# Side-chain replacements in a minibinder against MraZ

The target is the transcriptional regulator MraZ from Chloroflexota.

Target sequence: MDGADEGRGMLLGTSKVVRLSAEGLVVPPQFREGLEDAFVMTRGLDRCVAVFPLTVWDALLERIDPPASFLRAAARLFQRHIYGGALVDTLGPEGQMNVPEHLRRYAELADEVVVVGVATRLEIWSPERWSEEELNIIEQAEQASEALSGYGI

Starting minibinder: SLLERLARRALRHARRLREEAARYEGPAVERLKREVREARRAIRALDPEGLRRAERALKDVYPDVSYRLQLYIIPLYKGLQFVREALAQ

The two are predicted to dock like this:
């Protein structure tokens, strides 16, 4: 990993709708450098596909699989969710990304998706579910703002 | 060109795998290091048969190494395939 500019290549923003075919999708150009050509796909904690640059995934393993973590039932359940669905892959010559069937089913993906950059990872969502998540985010922010106003009194 | 770009990507993956493998010891790891050298040679030579041999060799060693090394084998394996496919066009 090149540590000279760790902020370079951050994955930010939401794409327009992207076609998903049997051969996968073409990753929007703005996300390709941050993705580093090699990545791990797995089930997101929400109904989405999580895509981690390989170096980010490698660093993350130390934090989600510490020694003796397998002795805890909750840790084992989380590990099965994340590791059991995980695949390593690379971008095709023109930025193509395959999405395996088990991840398509998990995230309820059809022939259109939205790609969202979340700093150190991408998430692939159905457009319908992403629309719902955006509304939920706005609603939660409004509720938090209202709570903080009460403290300002 | 496309072929040159794919070869550079594959060599970058080979370098990363070699660097990661340097953290480990054992007969399978020594085999892997040798196969990475052969893969690099095949990429530089743009040798279709050498690329196929490297693909098979990586597949053969894959189950014998740690999970972390397996993560770095896949990008090289796929990179070899992309270079070979580009050569066939």
């Amino acid at each position: 990993m090149d540590g000279a500019d760790e902020g370079r290549g951050m994955l930010l923003g939401t794409s327009k709708v992207v076609r998903l075919s049997a051969e996968g999708l073409v990753v929007p150009p703005q996300f390709r450098e941050g993705l580093e050509d090699a990545f791990v796909m797995t089930r997101g904690l929400d109904r989405c596909v999580a895509v981690f640059p390989l170096t980010v995934w490698d660093a993350l393993l130390e934090r989600i699989d510490p020694p003796a973590s397998f002795l805890r039932a909750a840790a084992r359940l989380f590990q099965r969710h994340i590791y059991g669905g995980a695949l390593v892959d690379t971008l095709g010559p023109e930025g193509q990304m395959n999405v395996p069937e088990h991840l398509r089913r998990y995230a309820e993906l059809a022939d259109e998706v939205v790609v969202v950059g979340v700093a150190t990872r991408l998430e692939i969502w159905s457009p319908e579910r992403w629309s719902e998540e955006e509304l939920n985010i706005i609603e939660q922010a409004e509720q938090a703002s209202e709570a903080l106003s009460g403290y300002g009194i | 060109s496309l072929l040159e770009r794919l070869a550079r990507r594959a060599l970058r993956h080979a370098r990363r795998l070699r660097e990661e493998a340097a953290r480990y010891e054992g007969p399978a790891v020594e085999r892997l290091k040798r196969e990475v050298r052969e893969a690099r040679r095949a990429i530089r030579a743009l040798d279709p048969e050498g690329l196929r041999r490297a693909e098979r060799a990586l597949k053969d060693v894959y189950p014998d190494v740690s999970y972390r090394l397996q993560l770095y084998i896949i990008p090289l394996y796929k990179g070899l395939q992309f270079v070979r496919e580009a050569l066939a066009q």

All structures and effects on binding described here are computational estimates, not measurements.

## R5H, R16L and Y72L

This mutant is strongly disfavored by the calculation relative to the starting binder, which remains the template. No reliable bound arrangement emerges. In the template, R5 hydrogen-bonds to the backbone of target P93, R16 grazes target E36, and Y72 rests on target L54 while hydrogen-bonding to D58. Losing those hydrogen bonds may matter, but no single replacement can be blamed.

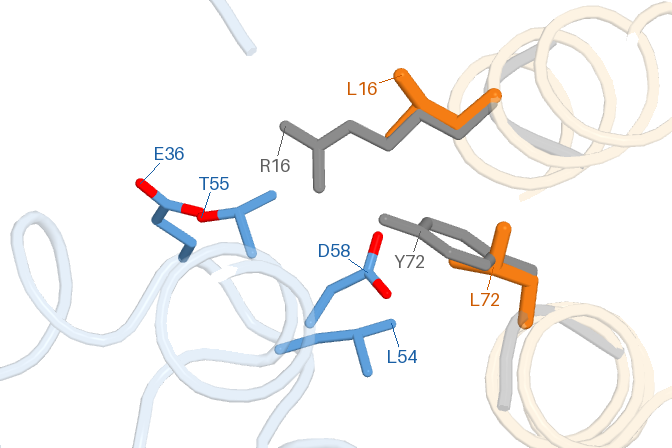
Y72L and R16L overlaid on the earlier pose near target E36, L54, T55 and D58, with old side chains gray, new ones orange and target residues blue. Throughout, dashed lines are the polar contacts of just the one model drawn; some don't hold up in repeat predictions, and the text doesn't count them.

## L71M

The predicted effect is positive, and this mutant becomes the template. In binder helix 4, methionine covers the same hydrophobic target residues as leucine: L54, W57 and V88. Its longer, more flexible chain may fit them better. Binder R16 also gains a salt bridge to target E36.

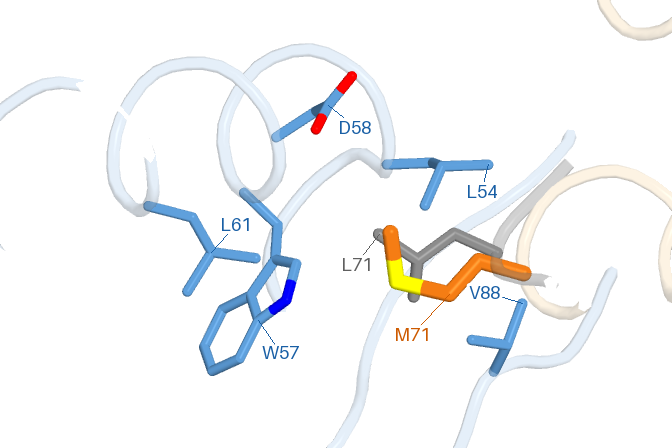
L71M beside target L54, W57, D58, L61 and V88.

## L2K, E20R and K33R

These replacements are together superior by the score and are all kept. In binder helix 1, L2 only skims target P93, whereas K2 forms a salt bridge with E94. E20 sits near the like-charged target D58, while R20 pairs with both D58 and E62. Position 33, in helix 2, makes no lasting target contact either way. Better charge matching is a plausible explanation, though no replacement is tested alone.

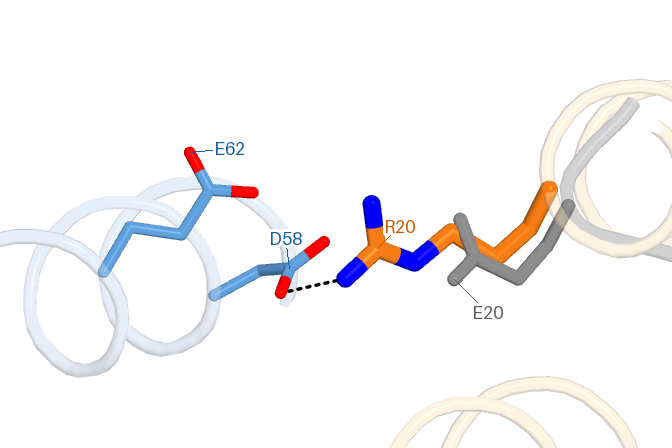
E20R beside target D58 and E62.

## K78E

The calculation disfavors this mutant, so K78 stays. The lysine, in helix 4, forms a salt bridge with target D89 and lies against T90. Glutamate hydrogen-bonds to T90 but brings negative charge close to D89, which probably outweighs that gain.

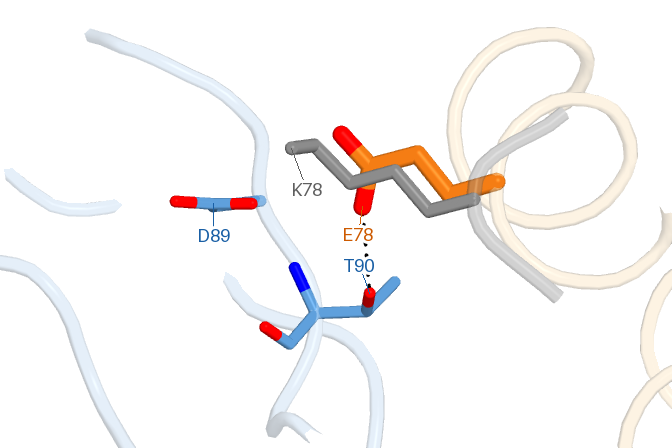
K78E beside target D89 and T90.

## M71A

By the score, alanine is inferior and is not kept. M71 nestles against target L54, W57 and D58 in this template, while A71 scarcely reaches L54 and V88. Binder R68 also loses its bonds to target D58. The site seems to need more bulk than a methyl group.

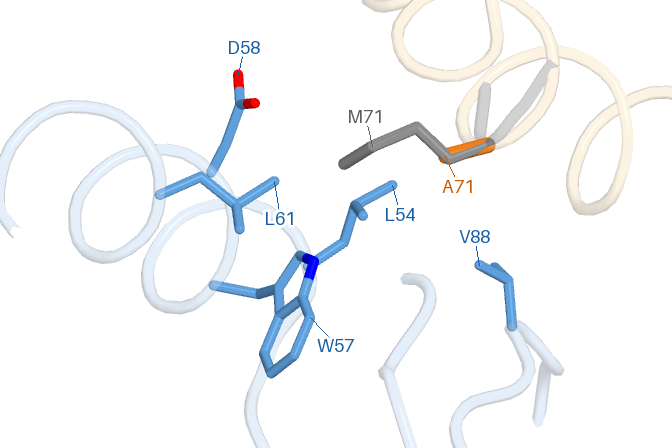
M71A beside target L54, W57, D58, L61 and V88.

## R9D, R16E and Y72D

The predicted effect is strongly negative, and the template is unchanged. With no dependable complex predicted, only the old contacts offer clues. R9 pairs with target D37 and hydrogen-bonds to the L91 and G92 backbone, R16 pairs with target E36, and Y72 hydrogen-bonds to target D58. Each replacement puts an acid where its predecessor meets an acid, so repulsion is a likely cause.

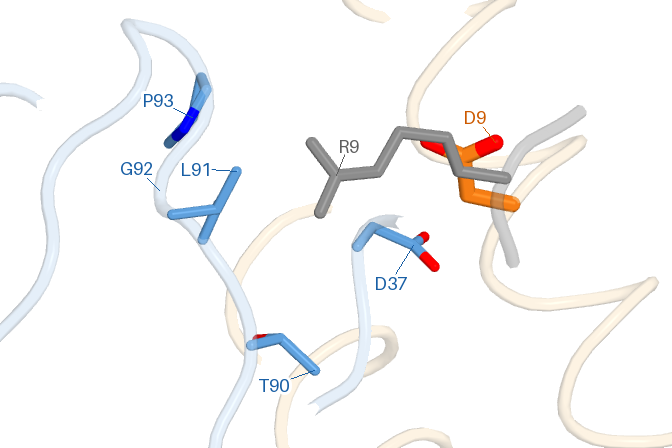
R9D with target D37 and T90 through P93.

## R68E

This charge reversal in helix 4 is heavily disfavored and is dropped. R68 engages target D58 through a salt bridge and a backbone hydrogen bond, pairs with E62, and leans on L61. Glutamate loses all of this and sits close to D58, presumably turning attraction into repulsion.

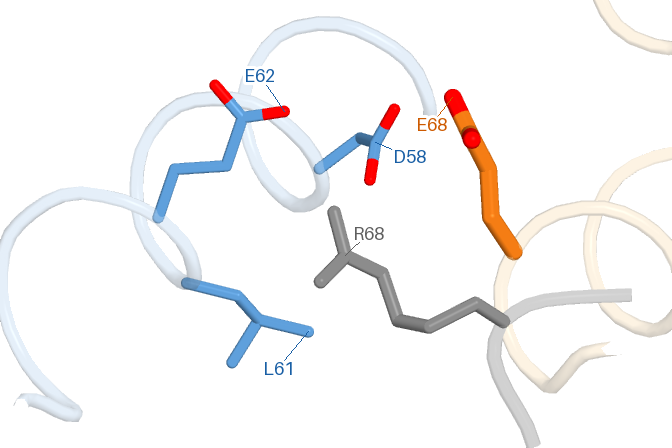
R68E beside target D58, L61 and E62.

## I74R

The score is essentially unchanged, so the template retains I74. Both side chains contact target V88, and arginine adds a hydrogen bond to its backbone, while binder K78 loses its packing on target T90. Arginine's aliphatic stem can apparently stand in for isoleucine.

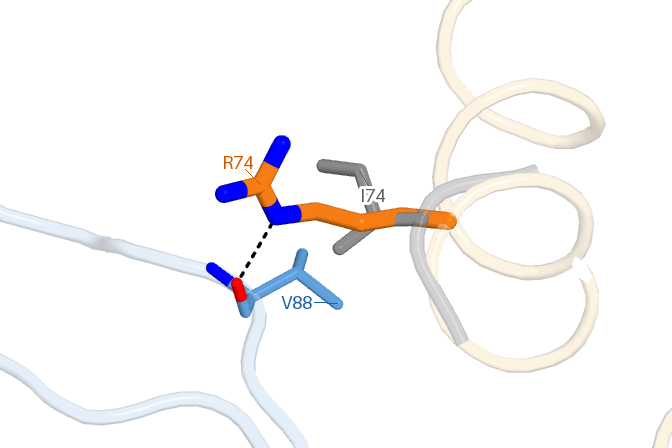
I74R beside target V88.

## R9E

Here the predicted effect is negative, and R9 stays. From helix 1, arginine links two target loops, pairing with D37 and hydrogen-bonding to the backbone of L91 and G92. Glutamate cannot donate those bonds and faces D37 with like charge, either of which could explain the decline.

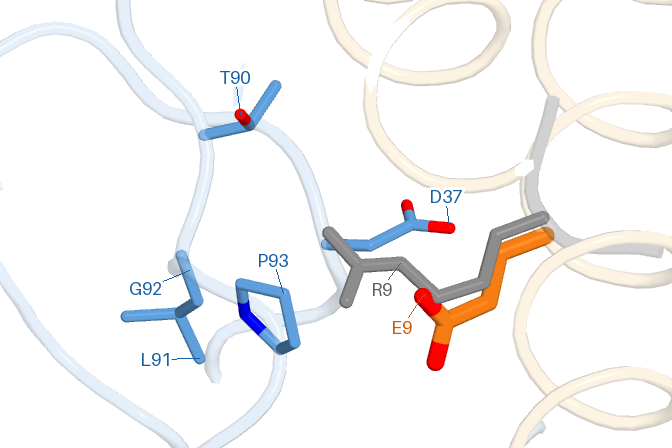
R9E with target D37 and T90 through P93.

## R23Q

The calculation favors this mutant, which becomes the template. In helix 1, R23 forms a salt bridge with target E62, whereas Q23 has no persistent target contact. Binder R68 now lies against E62. The contacts do not clearly explain the gain, although binder R20 still pairs with E62, so R23 may be redundant.

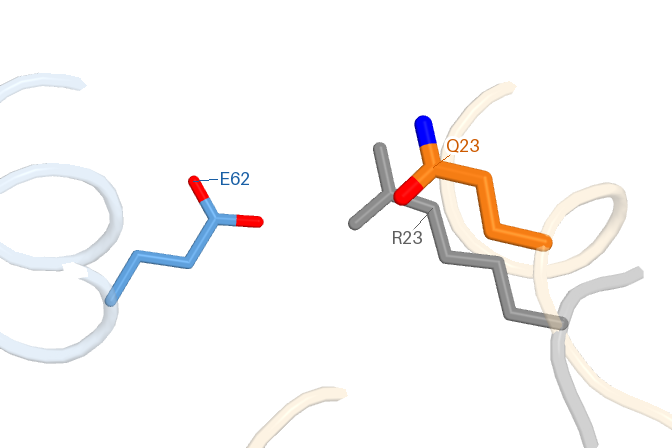
R23Q near target E62.

## K78E with Q23 present

On this template, K78E is far inferior by the score and is again discarded. The lysine's contacts with target D89 and T90 give way to a complex that cannot be reliably modelled. Repulsion from D89 fits both K78E mutants, but why this penalty is larger is unclear.

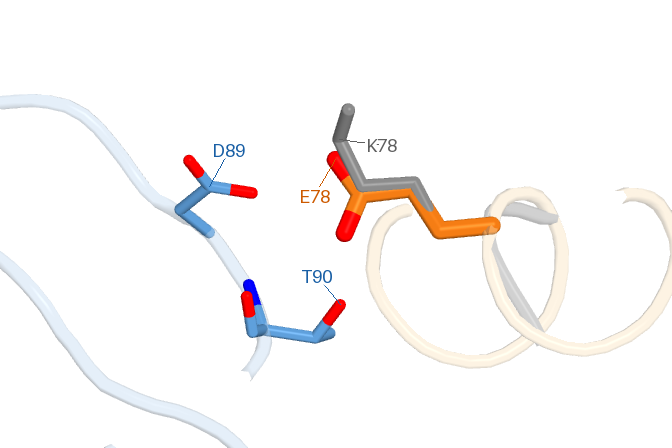
K78E overlaid on the earlier pose beside target D89 and T90.

## R68M

Methionine is disfavored, leaving R68 in place. It preserves the packing against target L61 but loses the salt bridge and backbone hydrogen bond to D58, along with the E62 contact. Since no negative charge is introduced, arginine's polar bonds appear valuable in themselves.

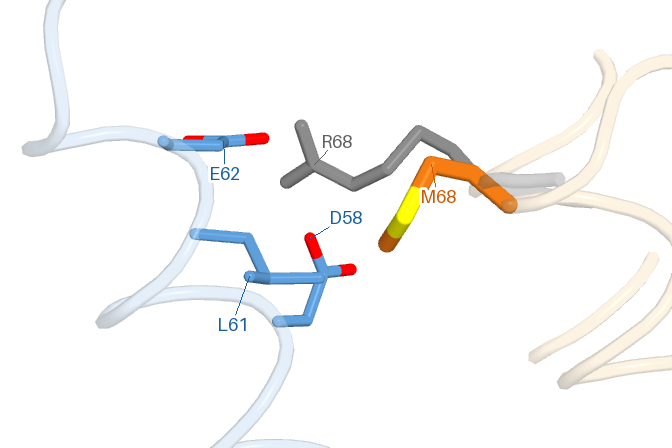
R68M beside target D58, L61 and E62.

## R16Q

The predicted effect is neutral, and the template keeps R16. Glutamine gives up the salt bridge to target E36 and only brushes E36 and T55. That salt bridge seems to contribute little.

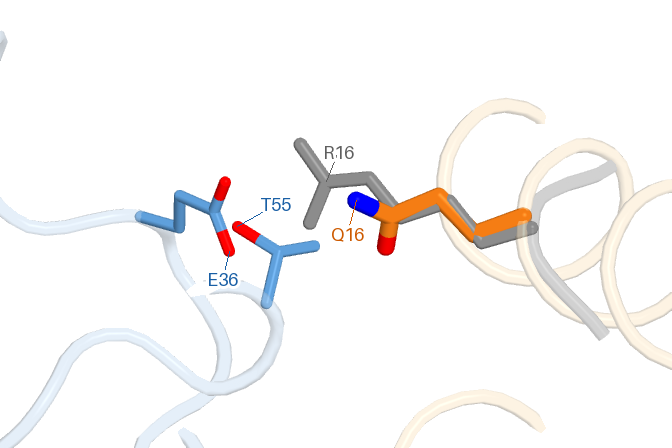
R16Q near target E36 and T55.

## R68Y, M71I and K78R

This combination is much inferior by the score and is set aside. Y68 keeps contact with target L61 but loses arginine's bonds to D58. I71 still touches target L54, D58 and V88, but no longer W57. R78 reproduces lysine's contacts with target D89 and T90. Binder R20 also loses its salt bridge to target E62. The R68M result makes position 68 a suspect, though the effects are not separated.

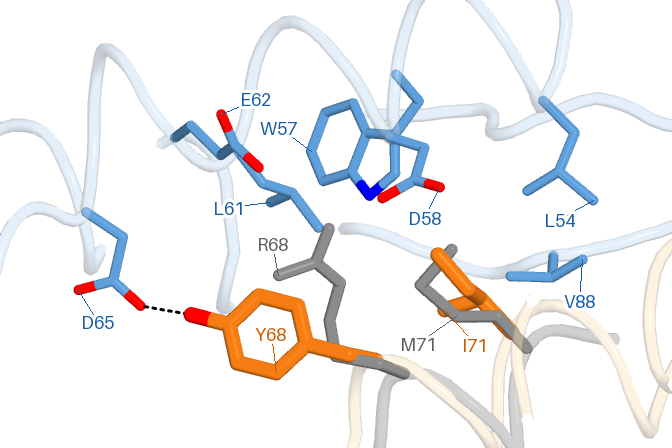
M71I and R68Y among target L54, W57, D58, L61, E62, D65 and V88.

## F82T

The predicted effect is negative, so F82 is retained. Its ring, on helix 4, lies over G92 and P93 in a target loop, while threonine makes no sustained contact. A broad nonpolar face probably suits this glycine-proline surface.

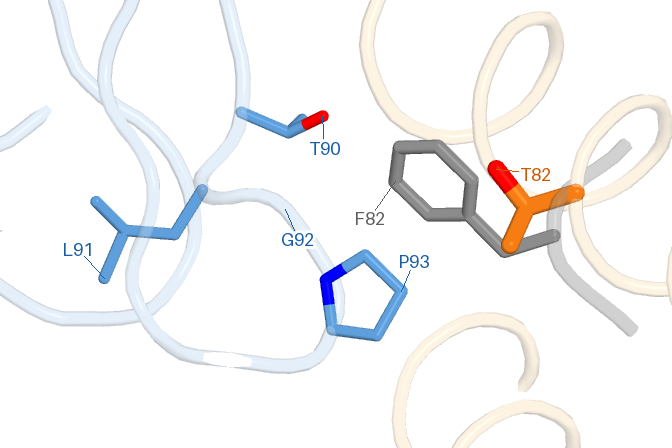
F82T beside target T90 through P93.

## Y72W

The calculation has no real preference, and Y72 stays. Tryptophan keeps the packing on target L54 and D58 and the hydrogen bond to D58, and also reaches T55. Elsewhere, binder H13 gains a hydrogen bond to target D37, while binder R20 and R68 lose contact with target E62. Either hydrogen-donating aromatic seems adequate.

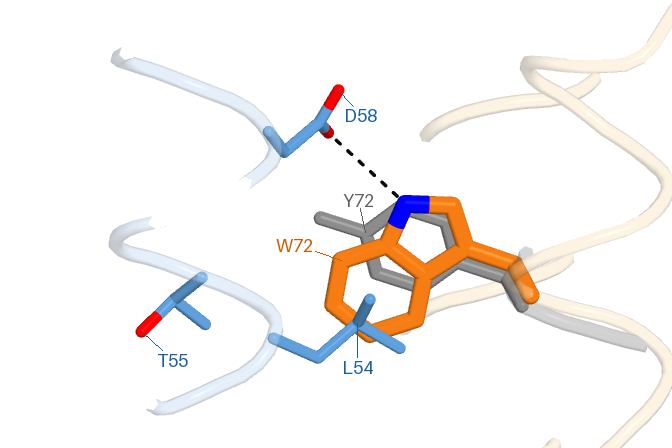
Y72W beside target L54, T55 and D58.

## R9V, R68K and F82V

Together these are strongly disfavored, and none is kept. V9 touches target D37 but loses the salt bridge and the backbone bonds to target L91 and G92. K68 contacts target L61 and pairs with E62, but lets go of D58. V82 makes no lasting contact with the target's G92 and P93. Each position is sensitive in a single mutant, so all may contribute.

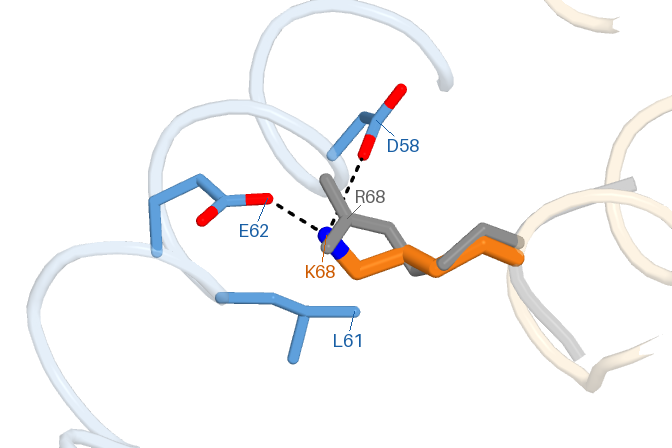
R68K beside target D58, L61 and E62.

## K2R

This replacement leaves the score about level, and K2 remains. Both residues form a salt bridge with target E94, suggesting that either positive side chain serves.

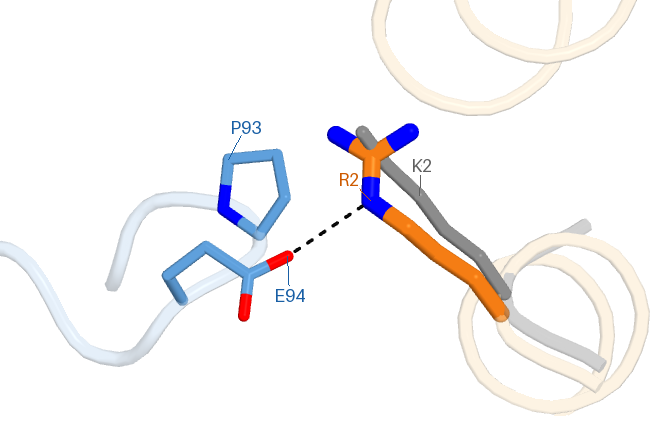
K2R beside target P93 and E94.

## The final design and what MraZ wants

The best design carries L2K, E20R, R23Q, K33R and L71M. It is far superior to the start by the score, and its interface is predicted with confidence.

Final sequence: SKLERLARRALRHARRLRERAAQYEGPAVERLRREVREARRAIRALDPEGLRRAERALKDVYPDVSYRLQMYIIPLYKGLQFVREALAQ

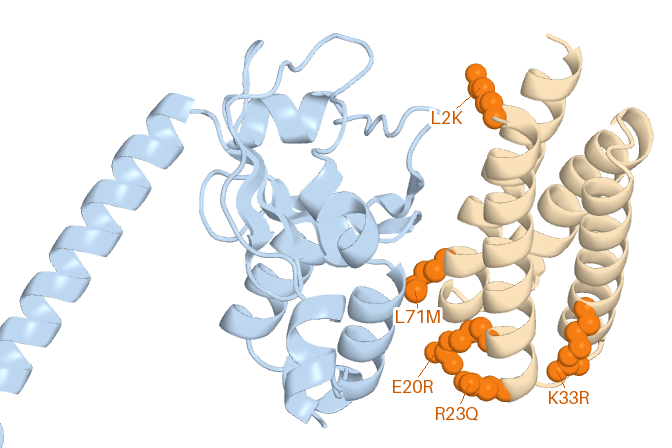
The final complex, with the target pale blue, the binder pale orange and side chains that differ from the start as orange spheres.

The predictions favor a binder whose helices 1 and 4 surround a hydrophobic contact with well-placed positive charges. The best-supported charged positions are R68 against target D58, R9 between target D37 and the L91–G92 backbone, and K78 against target D89. R20 near target D58 and E62, and lysine or arginine at position 2 near target E94, also fit, though their individual benefit is not established.

For packing, the calculation favors methionine at binder position 71, over target L54, W57 and V88, and phenylalanine at 82, over target G92 and P93. Position 72 accepts tyrosine or tryptophan, 74 accepts isoleucine or arginine, and 16 tolerates glutamine.

The predictions argue against acids at binder positions 9, 68 and 78, small side chains at 71 and 82, and a purely hydrophobic residue at 68. They do not reward every salt bridge: at position 23, glutamine is favored over an arginine that pairs with the target.